An antibody Fv against an RNA polymerase alpha C-terminal domain-containing protein

The site on this RNA polymerase alpha subunit C-terminal domain-containing protein, from Hyphomicrobiales, poses a mixed chemical problem. Its helices and loops set leucines and a tryptophan among acidic, basic and amide side chains, so a binder must cover hydrophobic surface without stranding polar groups. All structures and binding effects here are model predictions, not experimental findings.

Target sequence: MAMRLRRRALDQLLQGRHAYKGGRTLAQRARNLTTIATAYSWDELLAERGIGQVTALEVERWLALNGLQLRQVGIGPFRHG

Starting Fv: VH: EVQLEQSGAELMKPGASVKISCKATGYIIKNGIVEWIKQRPGHSLEWIGEINLPKDRTYYNEKVKGKVTFTADASSNTAYMQLSSLTSEDSAVYYCARHGTLLAYWGQGTTLTVSS VL: DIELTQSPATLSVTPGDSVSLSCRASQSIEDYLHWYQQKSHESPRLLIKYAQFRVSGIPSRFSGSGSGTDFTLSINSVETEDFGVYFCQQVSTNPFTFGGGTKLDIK

Predicted starting complex, target first:
Amino acid sequence: MAMRLRRRALDQLLQGRHAYKGGRTLAQRARNLTTIATAYSWDELLAERGIGQVTALEVERWLALNGLQLRQVGIGPFRHG
Amino acid sequence: EVQLEQSGAELMKPGASVKISCKATGYIIKNGIVEWIKQRPGHSLEWIGEINLPKDRTYYNEKVKGKVTFTADASSNTAYMQLSSLTSEDSAVYYCARHGTLLAYWGQGTTLTVSS
Amino acid sequence: DIELTQSPATLSVTPGDSVSLSCRASQSIEDYLHWYQQKSHESPRLLIKYAQFRVSGIPSRFSGSGSGTDFTLSINSVETEDFGVYFCQQVSTNPFTFGGGTKLDIK
């Protein structure tokens, strides 16, 4: 069951800052939701107007079910310590 | 590496107020949610609430309404929890925490002892 | 509030034993359940997200299963560093409540 994402999360991903990464049309974006979702970090997801913590958890859970994760921020050679 | 560094242990009298700090490094605190959790000795973890900084909103567990206040200071990258009208029931370790994609980030805890 | 009941309260084992820890929710939380380990004098450490997904760096002897209301954390061949208290947390609905904990003790 690839499409278990609830309507609020789906709508926000299709209209959010990374939606264009799924394509130019709504149909293309709907087929490429994981490409759109994996472009977000946790904080970017929360910054979207219609996405609170519960909706962000739904996106993260949905990605995990597809063997994916949100974009990692702060991972690099410099460690904040 | 994201770290949450909390202020040191507090010994307080009943009726006083205390403010616990949670300083973030490697992360901009204004961009996310800080959660606060209480743990009395020998007890489970109790979710106190959260401050959602991007949305400028707070959520408090009904059990602590009127007891706690969450704030944050973007310039010092620090979140705060103030507890008022302290009683012995407030004696606990208090944690701040933040979700990340791969790891939940927890502060080291702040021990509060309220004794008469 | 969604109530989480963990059982048993204490589980005494010898290193090398395999164990299962139970968490039961008062209503369906689907798979919105996290598992934490807390060692003495330490902050909790996230082990499992969404019932079954091990966090990076967690040994493969830890696994989670369940959905709806019944959840299990399994530890295959307990090691000495595994002793401590294990908590479940639901993240379906605020407030994000925790279970009462299961203490894993040396026999």

H: and L: mark the binder's heavy and light chains, each numbered sequentially, and unprefixed residues belong to the target. Each mutant is built on and compared with the reference, the best design so far.

1. L:Phe53 to Met, in CDR-L2, makes the Fv much less likely to bind, by the model. The phenyl ring rests on Ala64 and Leu65, and the mutant has no reliable placement on the target. A flexible thioether may cover this helical patch less well than a flat ring. The starting design remains the reference.

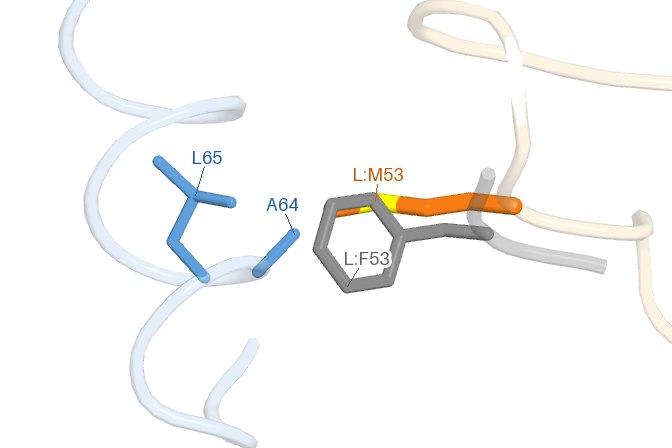
L:Phe53 to Met beside Ala64 and Leu65, with the old side chain gray, the new one orange and target residues blue. Only one of the repeated predictions is pictured each time, with dashes for its possible hydrogen bonds; the text counts only contacts that most of the models share.

2. With H:Thr101 to Trp, in CDR-H3, predicted binding is less likely. Threonine lies against Gln72 and hydrogen-bonds to it, while the mutant's position is uncertain. The indole removes the hydroxyl and may be too bulky here. Threonine stays.

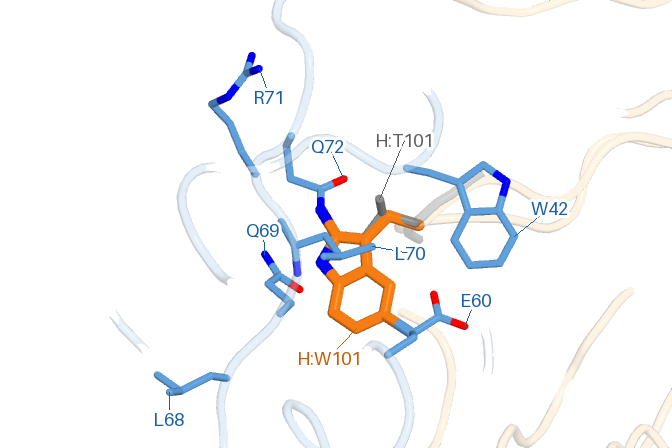
H:Thr101 to Trp, with Trp42, Glu60 and the stretch from Leu68 to Gln72.

3. H:Asn31 to Ser and H:Gly32 to Ala in CDR-H1, together with L:Phe53 to Trp, give a mutant the model finds far less likely to bind. In the reference, the asparagine meets Asp43 and the glycine grazes Asp43 and Leu46. The mutant cannot be placed with confidence. A larger ring could fit poorly at Ala64 and Leu65, or alanine could strain the loop, but the effects are inseparable. All are dropped.

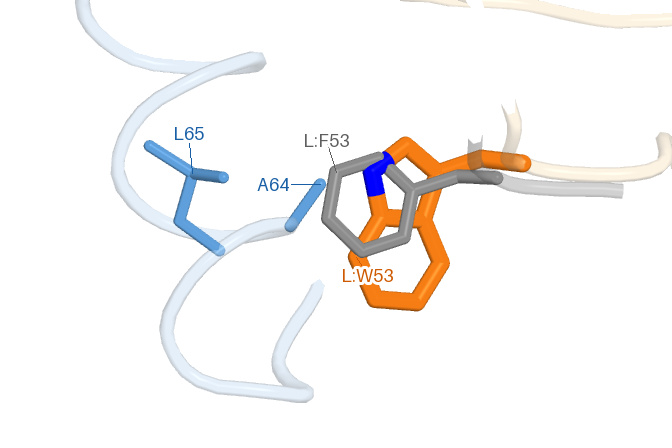
L:Phe53 to Trp beside Ala64 and Leu65.

4. Combining H:Thr101 to Ala, L:Asp31 to Ser (CDR-L1) and L:Phe96 to Gln (CDR-L3) makes binding much less likely, by the model. These remove the hydroxyl that bonds to Gln72, the carboxylate paired with Arg61, and the ring against Gln53 and Leu57. No dependable complex emerges, and any of these losses could be responsible. The reference is unchanged.

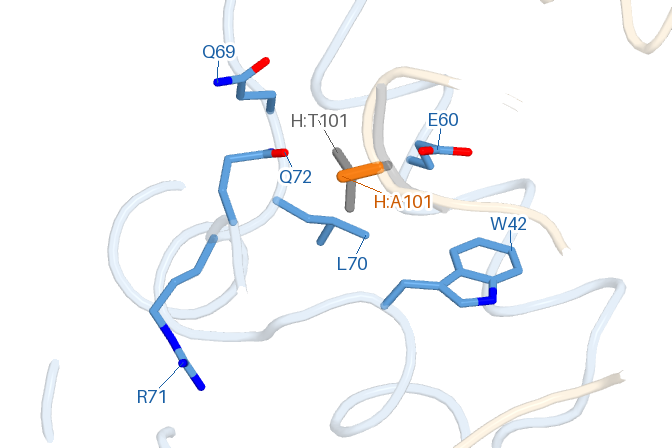
H:Thr101 to Ala, with Trp42, Glu60 and Gln69 through Gln72.

5. H:Leu102 to Arg, in CDR-H3, leaves the modelled likelihood of binding about the same. Leucine sits against Gln69 and Gln72, whereas arginine only brushes Glu60 and Gln72, forming no salt bridge. The leucine's packing thus seems dispensable, but with no gain the mutation is not kept.

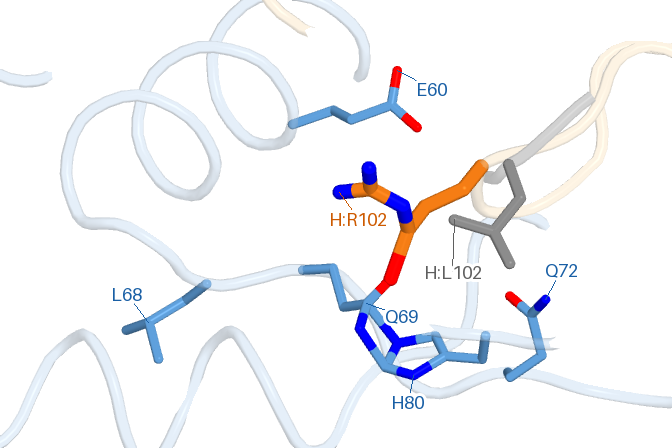
H:Leu102 to Arg near Glu60, Gln69 and Gln72.

6. The mutant carrying H:Thr101 to Leu, with L:Ser92 to Ile and L:Phe96 to Tyr in CDR-L3, is predicted to be far less likely to bind. Its placement is unresolved. Leucine cannot reproduce the hydrogen bond to Gln72, isoleucine adds bulk where serine skims Val54, and tyrosine may bring a hydroxyl near the nonpolar Leu57. None is tested alone or retained.

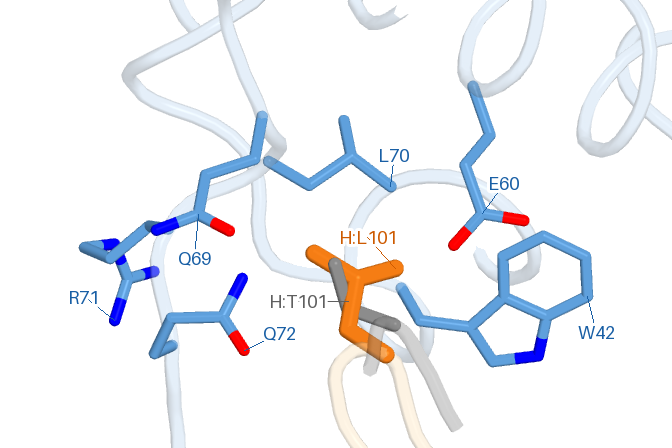
H:Thr101 to Leu, with Trp42, Glu60 and Gln69 through Gln72.

7. After H:Tyr27 to His, in CDR-H1, the Fv is about as likely to bind as before, by the model. Tyrosine makes only glancing contact with Asp43, and histidine makes none that persists. The position appears peripheral, and the reference stands.

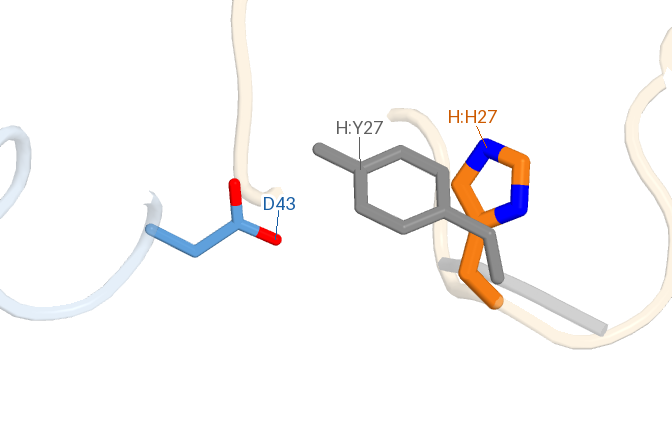
H:Tyr27 to His near Asp43.

8. H:Lys55 to Arg (CDR-H2), L:Asp31 to Leu and L:Phe96 to Tyr together make predicted binding far less likely. The lysine hydrogen-bonds to the backbone of Leu46, Glu48 and Ile51, where a helix gives way to a loop. Its compact ammonium group may suit those carbonyls better than a flat guanidinium. However, the mutant also loses the charge facing Arg61 and alters the ring on Leu57, and it has no trustworthy pose to clarify the cause. It is discarded.

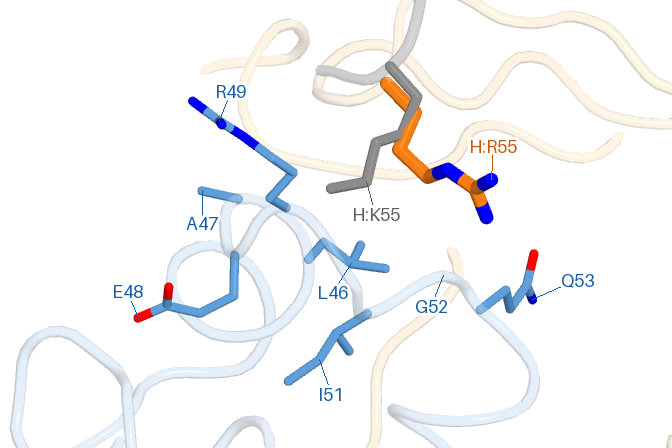
H:Lys55 to Arg, laid onto the reference pose, beside Leu46 through Arg49 and Ile51 through Gln53.

9. H:Ile28 to Leu, in CDR-H1, makes no appreciable difference to how likely the model finds binding. Neither isomer holds a lasting target contact. The hydrogen bond from H:Thr101 to Gln72 disappears without evident cost, so that bond alone may not explain the earlier results at H:Thr101. Isoleucine stays.

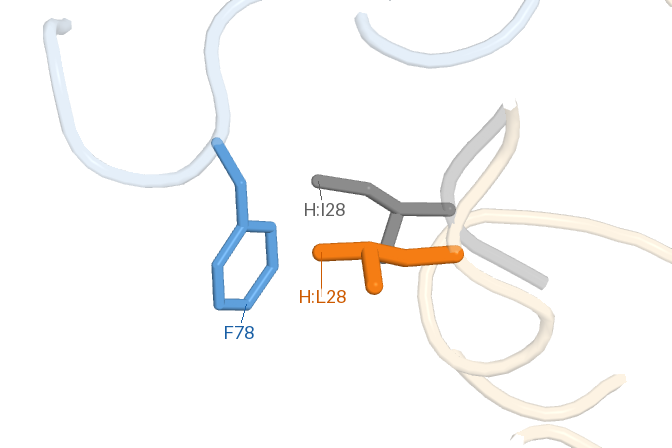
H:Ile28 to Leu near Phe78.

10. With L:Glu30 to Tyr and L:Tyr32 to His in CDR-L1, plus L:Phe53 to Ile, the Fv is much less likely to bind, by the model. The mutations remove the acid paired with Arg6, shrink the ring against Glu58 and Arg61, and replace the ring on Ala64 and Leu65. The mutant finds no convincing position, and the causes cannot be separated. Nothing carries forward.

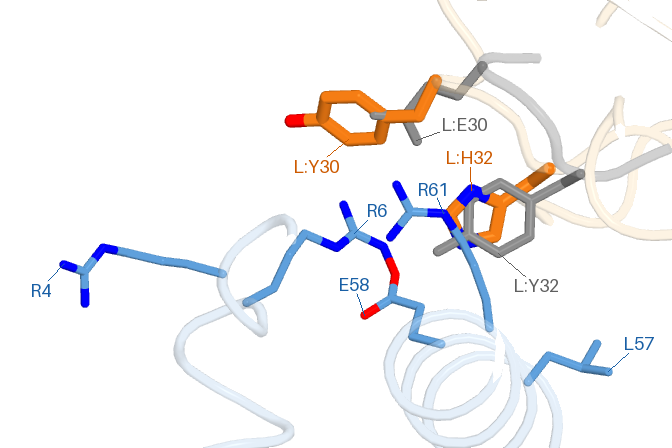
L:Tyr32 to His and L:Glu30 to Tyr, with Arg6, Leu57, Glu58 and Arg61.

11. Binding is computed to be far less likely for H:Gly26 to Asp (CDR-H1), H:Lys55 to Leu and L:Phe53 to Tyr combined. The glycine has no stable target contact, but leucine cannot donate the lysine's hydrogen bonds, and tyrosine adds polarity at a hydrophobic patch. Either could contribute, though the complex is too uncertain to tell. The reference holds.

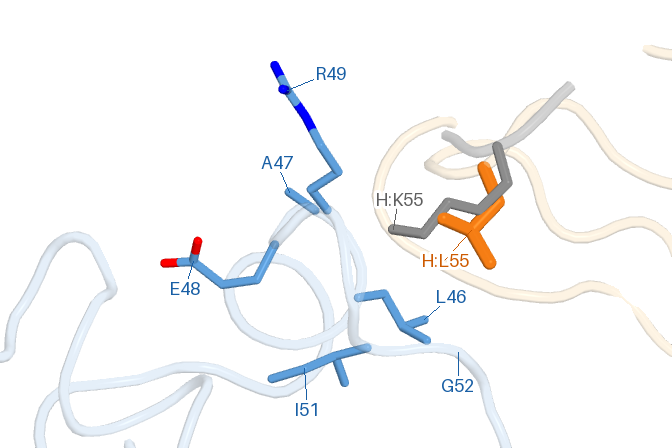
H:Lys55 to Leu, laid onto the reference pose, near Leu46, Glu48 and Ile51.

12. H:Gly26 to Tyr, H:Lys55 to Phe and H:His99 to Leu (CDR-H3) yield a mutant much less likely to bind, by the model. Phenylalanine offers the backbone carbonyls no donor, and leucine replaces the imidazole resting on Trp42. Losing glycine might also constrain CDR-H1. No credible pose distinguishes these explanations, and the set is dropped.

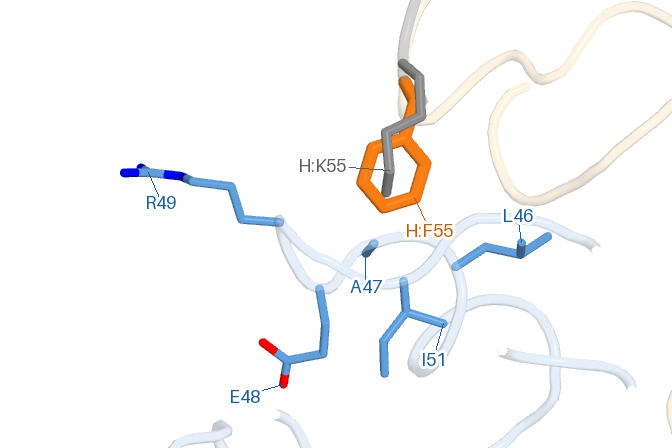
H:Lys55 to Phe, laid onto the reference pose, near Leu46, Glu48 and Ile51.

13. H:Ile33 to Tyr, in CDR-H1, makes the Fv more likely to bind, by the model. Isoleucine contacts Leu46 and Gln53, while tyrosine keeps Leu46 and reaches Trp42. Elsewhere H:Pro54 settles against Ala47 and L:Tyr50 against Leu57, and H:Asn31 leaves Asp43. The longer aromatic side chain probably covers the hydrophobic helix face more fully. This mutant becomes the reference.

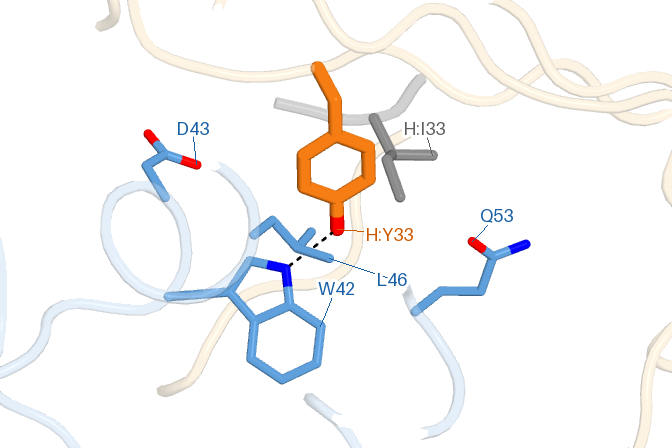
H:Ile33 to Tyr among Trp42, Asp43, Leu46 and Gln53.

14. Adding H:Leu102 to Arg and H:Leu103 to Arg in CDR-H3, with L:Val55 to Ala in CDR-L2, gives a mutant predicted to be more likely to bind. None of the replaced residues holds a persistent target contact in this reference, and of the new ones only H:Arg102 does, against Gln72. H:His99 now touches and hydrogen-bonds to Glu60, and H:Thr101 moves from Leu70 to Gln69. The benefit may come indirectly, from a resettled CDR-H3. H:Leu102 to Arg alone was neutral on the earlier reference, and no single mutation can be credited. All three enter the new reference.

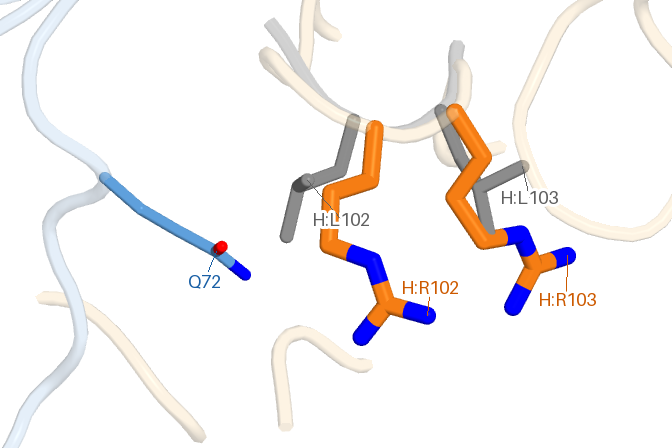
H:Leu102 to Arg and H:Leu103 to Arg, shown with Gln72.

15. L:Asp31 to Ser, L:Phe53 to Met and L:Thr93 to Lys (CDR-L3) leave the Fv far less likely to bind, by the model. Serine loses the salt bridge and packing with Arg61, while methionine gives up Leu65 and only grazes Ala64. Neither L:Thr93 nor its replacement engages the target consistently. The Fv shifts, and L:Phe96 parts from Leu57. The methionine's poor coverage fits mutant 1, though the lost charge may also matter. The reference is kept.

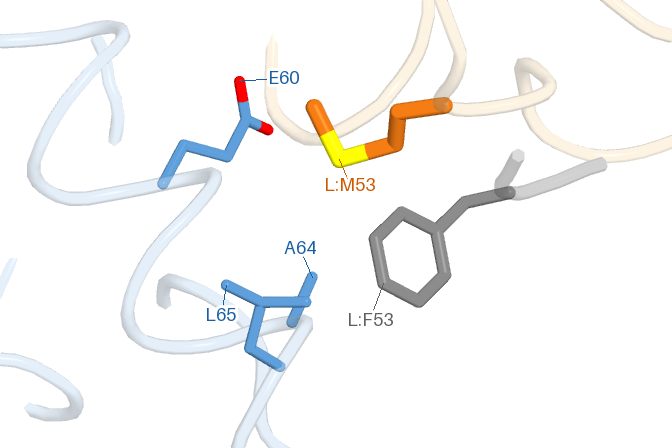
L:Phe53 to Met, with Glu60, Ala64 and Leu65.

The best design overall is mutant 14, carrying H:Tyr33, H:Arg102, H:Arg103 and L:Ala55. By the model it is far more likely to bind than the starting Fv, with moderate confidence in the interface.

Final Fv: VH: EVQLEQSGAELMKPGASVKISCKATGYIIKNGYVEWIKQRPGHSLEWIGEINLPKDRTYYNEKVKGKVTFTADASSNTAYMQLSSLTSEDSAVYYCARHGTRRAYWGQGTTLTVSS VL: DIELTQSPATLSVTPGDSVSLSCRASQSIEDYLHWYQQKSHESPRLLIKYAQFRASGIPSRFSGSGSGTDFTLSINSVETEDFGVYFCQQVSTNPFTFGGGTKLDIK

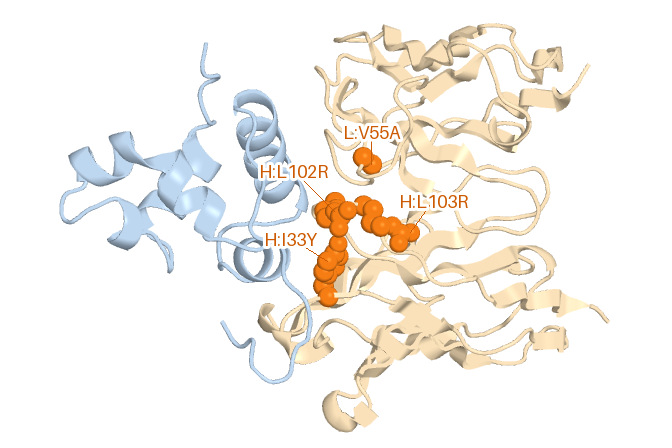
The final complex, with the target pale blue, the binder pale orange and side chains that differ from the start as orange spheres.

The predictions favor aromatic rings on this target's hydrophobic helix faces. Single mutants support H:Tyr33 on Trp42 and Leu46, where it also hydrogen-bonds to Trp42 in the final model, and L:Phe53 on Ala64 and Leu65. L:Tyr32, L:Tyr50 and L:Phe96 continue the cover from Gln53 to Arg61.

Around these, the modelled interface pairs complementary groups. The acids L:Glu30 and L:Asp31 meet Arg6 and Arg61, and the bases H:Arg98 and L:Lys49 meet Asp43 and Glu60. H:His99 spans Trp42 and Glu60, H:Glu35 and H:Glu50 hydrogen-bond to Gln53, and H:Lys55 donates to the backbone of Leu46, Glu48 and Ile51. These assignments rest on contacts and, for some, combined mutations, so their individual weight is uncertain.

The model tolerates the changes tried at H:Tyr27, H:Ile28 and H:Leu102. It disfavors tryptophan in place of the small H:Thr101 and methionine in place of L:Phe53, along with every tested combination that replaces H:Lys55, L:Phe96 or a CDR-L1 acid.